Fitting a nanobody to ribosomal protein uL29

An exposed phenylalanine on a helix sits at the center of this site on the target, large ribosomal subunit protein uL29 from Magnetococcus marinus. All structures and binding outcomes here are computed predictions, with nothing measured in an assay.

Target: MSVASEMREMSVEALDDKMKALYQEAFNLRFQHATAQLENTSRIRQVRREIALIKTVIGERKAKEEV

Starting nanobody: QVQLVESGGGLVQAGGSLRLSCAASGRTISNDAMGWYRQAPGKQRELVAAIIKSVGNLYGDFVKGRFTISRGNAKNTVYLQMNSLSVEDTAVYYCAAMRERLLLAPDDDPDIRAYWGQGTQVTVSS

Predicted starting complex, target first:
């Protein structure tokens, strides 16, 4: 089961909540001092990737809803 | 060069309300991700609220619907409305800003820069 397949099984509300949590994490990573996180580069890349997947899944649902 | 100046802090009784302001100068903040952090003595800074144009408003779990972040673009200012205050909300509150596009930029992006205000003290008494 891929991450994208798991996301497609989530409600739109759950996907939105997950996206907001990821942005909150990104906000903290950017605003807190770099000395607190030696692996910020890999986590930010993961966060960016997951947000992009969520937006793709939500966009697919909106396209179907508008038809 | 961005400057952030917080105001609106002070002493308030438990159950009371305060409105904090964060006035920005040096650039228009309409494309910035803006937030409020707080730090109580002996504790780490923690996120209170953030306002991100492409996402909406985010709140720390302890806020529990009591606080509202908002943006007044005409005054280049971000606000934090704090209701139902308790003694646990006593802290220095800091405004923070960064261009929104840099939140998810690679860590080595040379444009990454966070701006912080000097802080405003909020003291809640019983």

That phenylalanine is target Phe27, flanked by Tyr23, Arg30 and Phe31. The nanobody covers them with its binding loops (CDRs) and framework. Numbering is sequential along each chain, without an antibody scheme. Each step makes replacements in the baseline, the best binder so far.

Problem: Would ordering Leu103Trp with Asp107Tyr give a better binder than the baseline?

Solution: No, the prediction is an equivalent binder, so the baseline stays. In CDR3, Trp103 adds packing against target Tyr23 and Ala26, while Tyr107 gives up aspartate's salt bridge to target Arg30 and hydrogen bonds to Thr41. Gain and loss may cancel.

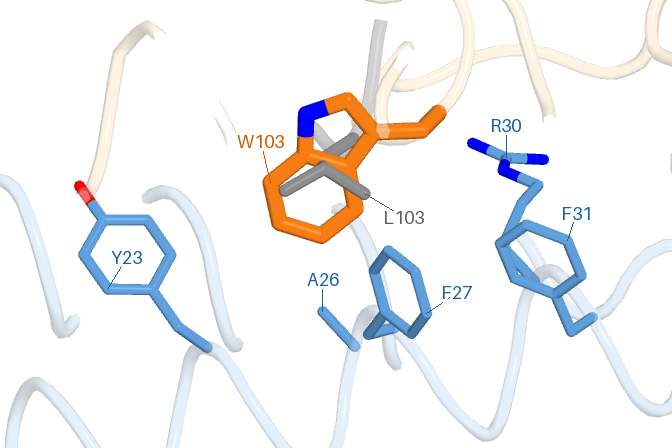
Leu103Trp, with the old side chain gray, the new one orange, and target Tyr23, Ala26, Phe27, Arg30 and Phe31 blue. Dashes in these pictures mark polar contacts in a single prediction; only those that persist from model to model count as bonds in the text.

Problem: Tyr59Leu with Leu102Ile: keep or toss?

Solution: Either, as predicted binding is about the same; the baseline stays. CDR2 position 59 only grazes target Gln24 before and after. CDR3 position 102 keeps its backbone hydrogen bond to target Arg30, which needs no particular side chain.

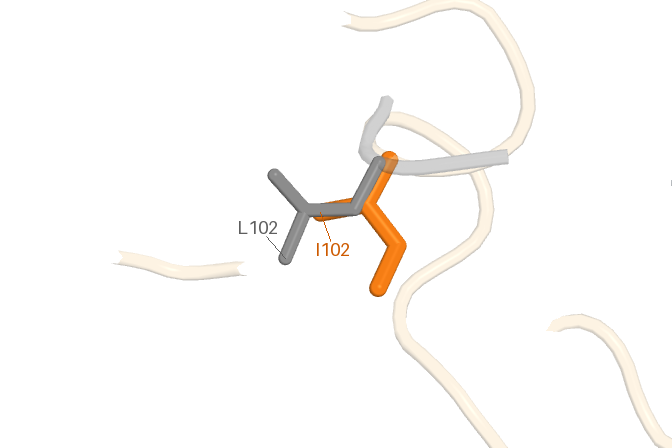
Leu102Ile, with no target residue near enough to draw.

Problem: Does the variant with Ser54Ala, Met98Ile and Leu104Asp gain or lose affinity?

Solution: It gains predicted affinity and becomes the baseline. Ala54 in CDR2 settles against target Tyr23, and Ile98 in CDR3 reaches target Phe27 as well as Arg30 and Phe31. Asp104 hydrogen-bonds to target Tyr23 and forms a salt bridge with Lys55, which leucine's side chain cannot do. Any of the three could contribute.

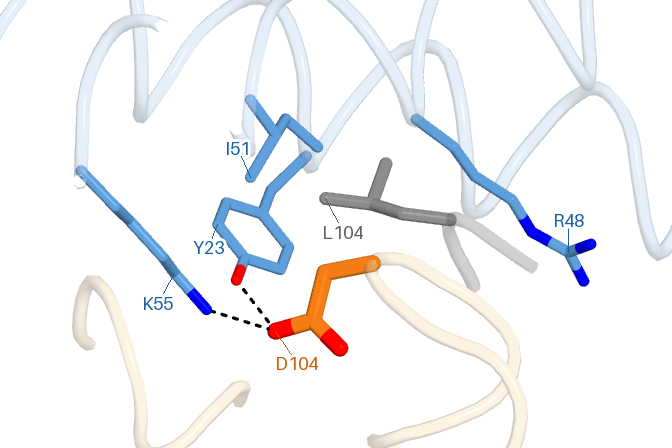
Leu104Asp near target Tyr23, Arg48, Ile51 and Lys55, with the old binder laid onto the new pose.

Problem: What is the likely effect of Met34Phe, Ala50Met and Ala97Tyr?

Solution: A loss in predicted binding, so none is kept. Positions 34 and 97 remain marginal to the interface. Met50 in CDR2 presses on target Gln24 and Phe27, but framework Tyr37 and Leu47 lose their packing on target Phe31 and Phe27, respectively. The added bulk may displace these neighbors.

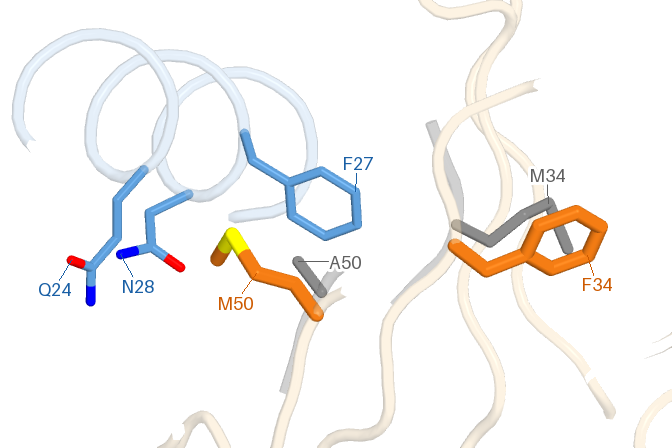
Ala50Met and Met34Phe, with target Gln24, Phe27 and Asn28.

Problem: Estimate whether Leu58Val with Leu102Tyr improves, impairs or maintains binding.

Solution: It is expected to maintain binding, and the baseline stays. Valine in CDR2 meets target Lys20 and Gln24 just as leucine does. Tyr102 gains only a backbone hydrogen bond to target Arg30.

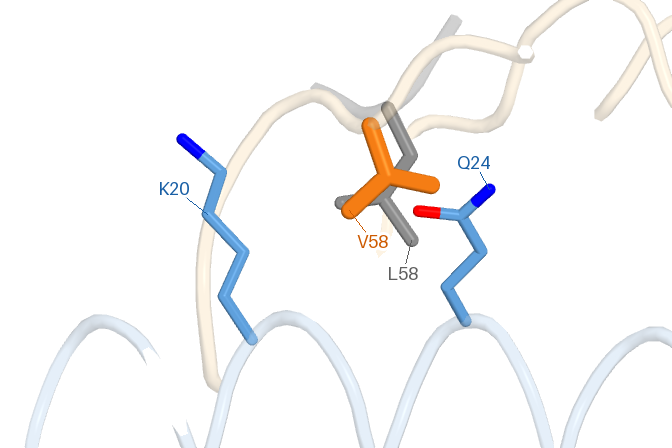
Leu58Val beside target Lys20 and Gln24.

Problem: Would a variant with Leu58Asp, Asp104Ala and Ile112Val be preferred over the baseline?

Solution: No, the baseline is predicted to bind far better. The variant cannot be placed reliably, so its contacts are unknown. Plausible costs are putting a charge where leucine packs against target Lys20 and Gln24, and removing the aspartate that bonds to target Tyr23 and Lys55.

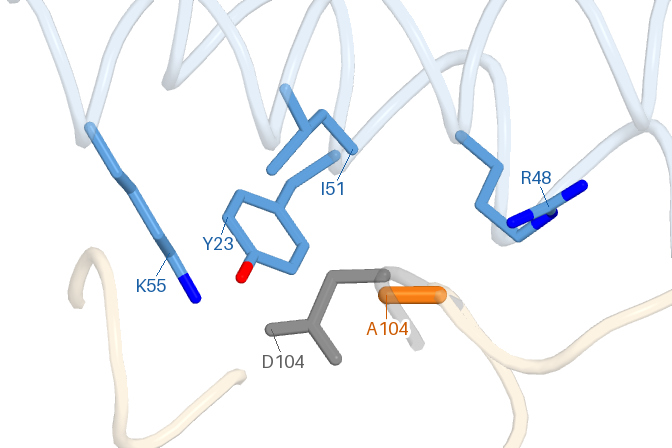
Asp104Ala, with target Tyr23, Arg48, Ile51 and Lys55.

Problem: Would ordering Met34Phe, Ala54Trp and Ala96Gln give a better binder?

Solution: No, a far worse one is predicted, with no dependable binding geometry, and it is dropped. The baseline's Ala54 and Ala96 lie against target Tyr23 and Phe31, respectively, where much larger side chains may not fit. Phe34 could also strain the nanobody itself.

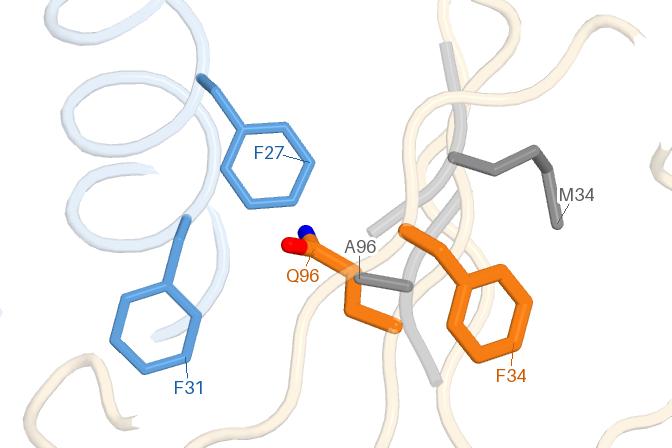
Ala96Gln and Met34Phe, with target Phe27 and Phe31.

Problem: Ala54Leu, Ala97Met and Ala114Ile: keep or toss?

Solution: Toss; predicted binding worsens greatly. Leu54 still meets target Tyr23, Met97 stays peripheral, and Ile114 in CDR3 extends from target Phe31 to Arg30 and Ala34. Packing on target Met19 and Ile51 is lost elsewhere, but backbone hydrogen bonds appear. The contacts do not explain so large a drop.

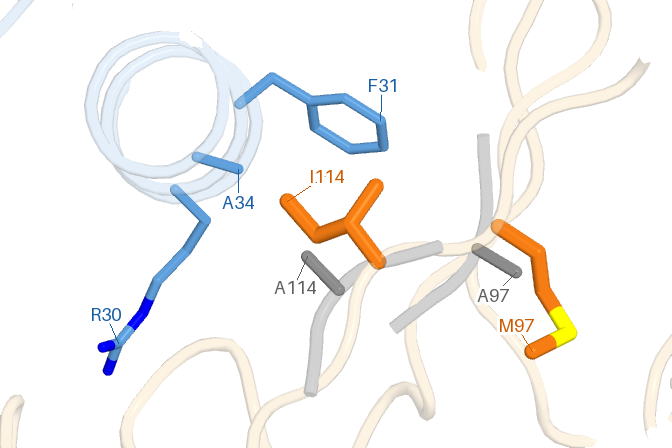
Ala114Ile and Ala97Met, with target Arg30, Phe31 and Ala34.

Problem: Does the variant with Ala33Ile, Val55Phe and Ala114Met gain or lose affinity?

Solution: It loses much predicted affinity and is discarded. In the baseline, Ala33 of CDR1 touches target Phe27, Val55 of CDR2 covers target Met19, Lys20 and Tyr23, and Ala114 meets target Phe31. Enlarging all three may crowd the helix, though no trustworthy complex emerges to show it.

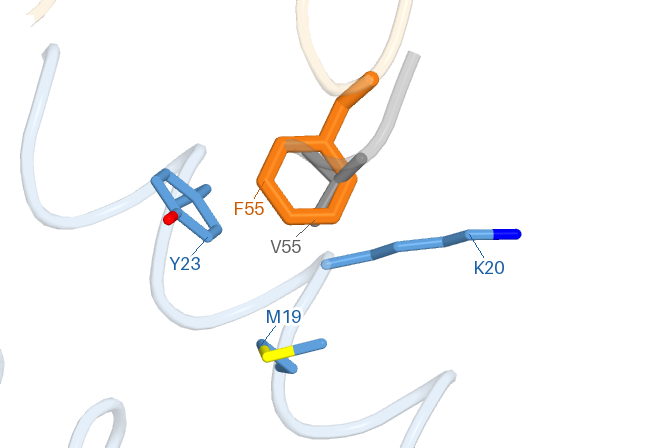
Val55Phe, with target Met19, Lys20 and Tyr23.

Problem: What is the likely effect of Met34Val with Leu58Val?

Solution: No real change is predicted, so the baseline stays. Position 34 in CDR1 still only brushes target Phe27, and Val58 preserves the packing against target Lys20 and Gln24.

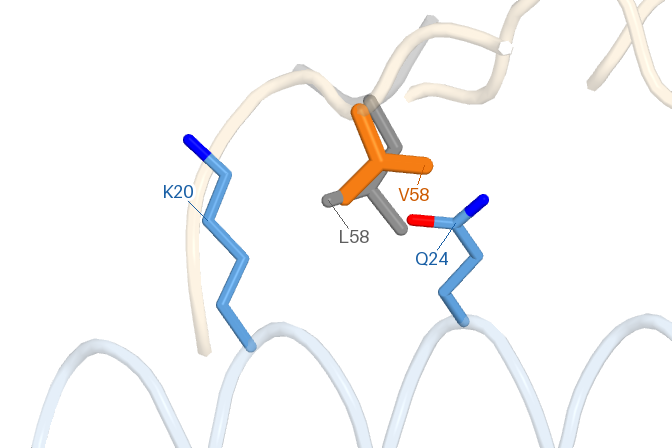
Leu58Val, with target Lys20 and Gln24.

Problem: Estimate whether combining Val55Met, Ile98Met and Leu102Tyr improves, impairs or maintains binding.

Solution: It impairs modelled binding and is set aside. Met55 keeps valine's partners and Tyr102 adds a backbone bond, but Met98 loses target Phe27. Binder Ala54 and Asp104 also let go of target Tyr23. Poorer coverage of these two rings is a plausible cause.

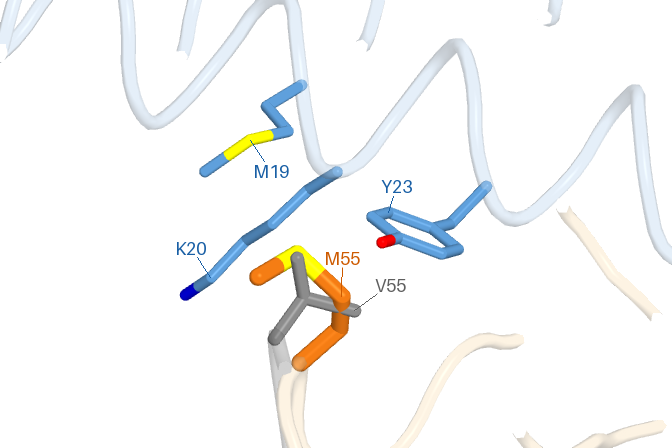
Val55Met beside target Met19, Lys20 and Tyr23.

Problem: Would Val55Ile with Leu102Glu be preferred over the baseline?

Solution: No, the baseline is expected to bind far better. Glu102 gains a backbone bond to target Arg30, but Ile55 loses target Met19, while target Tyr23 loses its packing with binder Ala54 and hydrogen bond to Asp104. Position 55 may be sensitive to size, although neither replacement is tested alone.

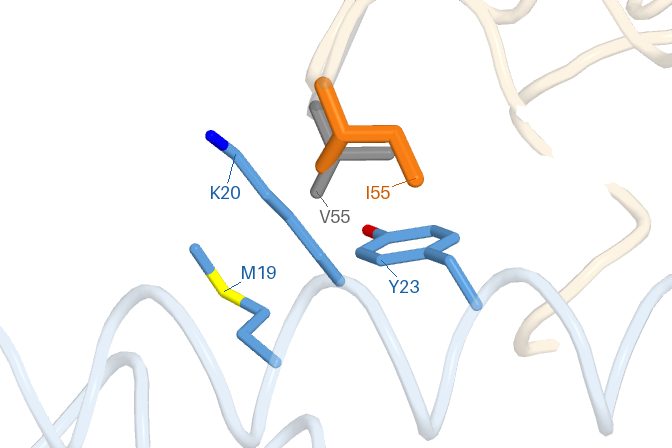
Val55Ile beside target Met19, Lys20 and Tyr23.

Problem: Would ordering Met34Val, Leu58Val and Ile112Val give a better binder?

Solution: Yes, a better binder is predicted, and it becomes the baseline. The first two replacements preserve their contacts and are neutral together in step 10, which points to Ile112Val in this setting. Yet this CDR3 residue loses its backbone bond to target Arg30 and makes no lasting contact, leaving the gain unexplained.

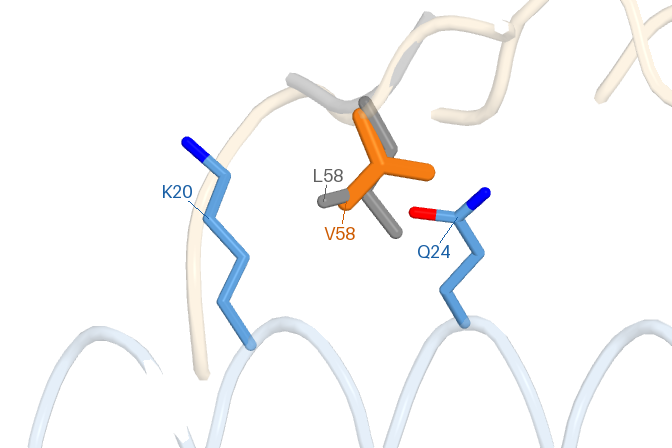
Leu58Val next to target Lys20 and Gln24.

Problem: Val34Phe, Val58Ser and Tyr115Lys: keep or toss?

Solution: Toss; computed binding worsens sharply. Positions 34 and 115 hardly touch the target either way. Small, polar Ser58 gives up valine's packing on target Lys20 and Gln24, and neighboring binder Asn57 loses its backbone bond to that lysine. CDR2 may need nonpolar support here, though Phe34 could share the blame.

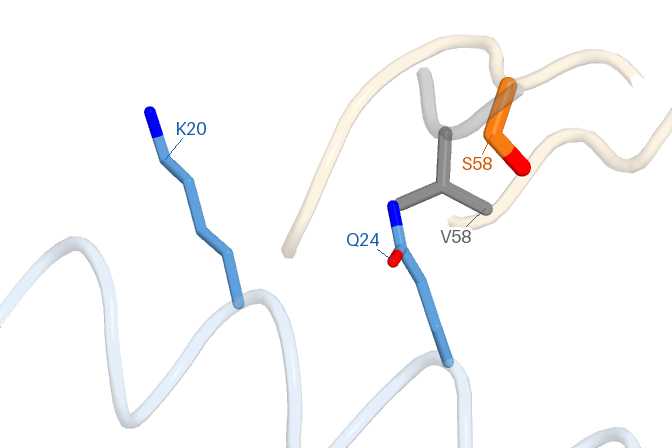
Val58Ser, with target Lys20 and Gln24.

Problem: Does the variant with Leu102Asp and Ala114Val gain or lose affinity?

Solution: It gains predicted affinity and becomes the baseline. Val114 keeps target Phe31 and adds Ala34, extending a nonpolar patch. Asp102 makes a backbone bond to target Arg30, as other residues here do without benefit. Its charge may suit the arginine-rich surroundings, but it forms no salt bridge, and the two replacements' effects cannot be separated.

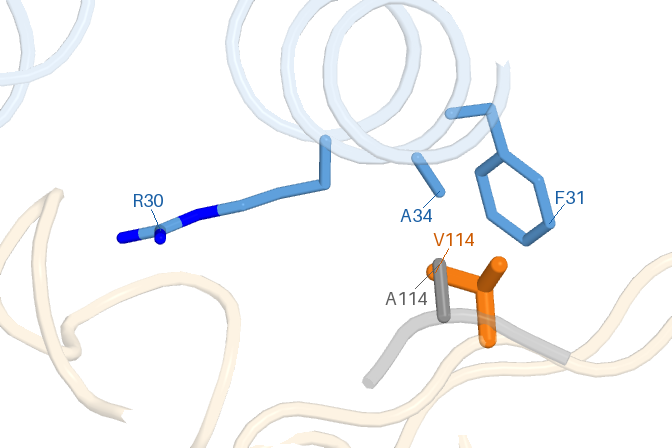
Ala114Val, with target Arg30, Phe31 and Ala34.

Problem: What is the likely effect of Val34Trp with Ile98Phe?

Solution: A large loss in predicted binding, so the baseline stays. No reliable arrangement of the pair is found. Ile98 nestles among target Phe27, Arg30 and Phe31, where a rigid ring may not fit, and tryptophan at 34 could distort the nanobody.

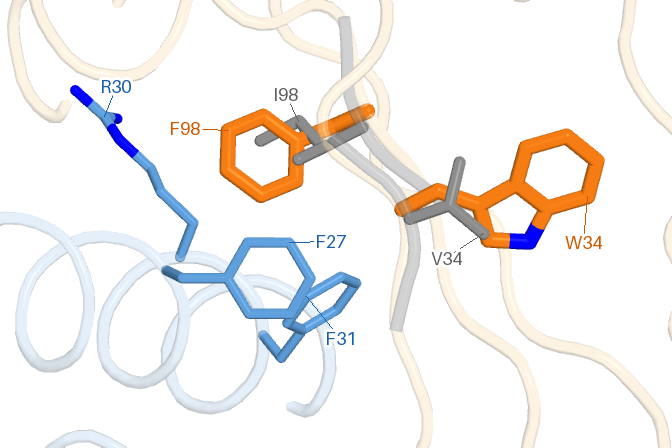
Ile98Phe and Val34Trp, with target Phe27, Arg30 and Phe31.

The best design comes from step 15 and carries Met34Val, Ser54Ala, Leu58Val, Met98Ile, Leu102Asp, Leu104Asp, Ile112Val and Ala114Val. It is predicted to bind far better than the start, with moderate confidence in its interface.

Final nanobody: QVQLVESGGGLVQAGGSLRLSCAASGRTISNDAVGWYRQAPGKQRELVAAIIKAVGNVYGDFVKGRFTISRGNAKNTVYLQMNSLSVEDTAVYYCAAIRERDLDAPDDDPDVRVYWGQGTQVTVSS

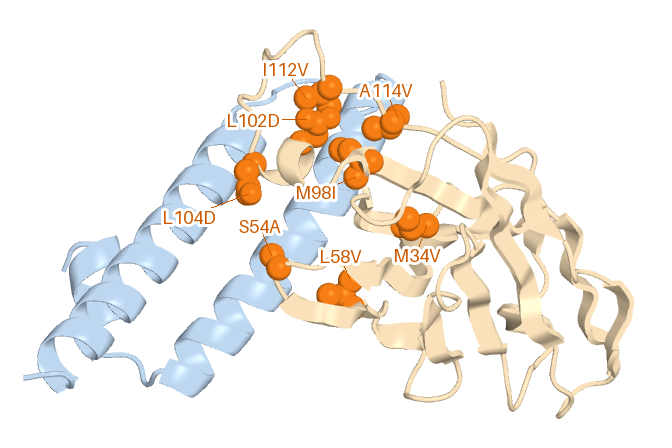
The final complex, with the target pale blue, the binder pale orange, and side chains that differ from the start as orange spheres.

The predictions favor compact nonpolar side chains around the target's aromatic residues. Binder Ala33, Ala50, Ala96, Ile98 and Val114 cover target Phe27 and Phe31, supported by framework Tyr37, Leu47 and Trp116. Binder Ile52, Ala54, Val55 and Leu103 surround target Tyr23, while valine or leucine at 58 rests on target Lys20 and Gln24.

Along the target's basic flank, they favor an acidic CDR3, with Asp104 hydrogen-bonding to target Tyr23, Asp107 pairing with target Arg45, and the loop backbone engaging target Arg30 and Arg48. Valine is preferred to isoleucine at 112. Designs fare worse with aromatic residues at binder position 34, polar ones at 58, or added bulk at 33, 50, 54, 55, 96 and 97, though each of these warnings rests on combined replacements.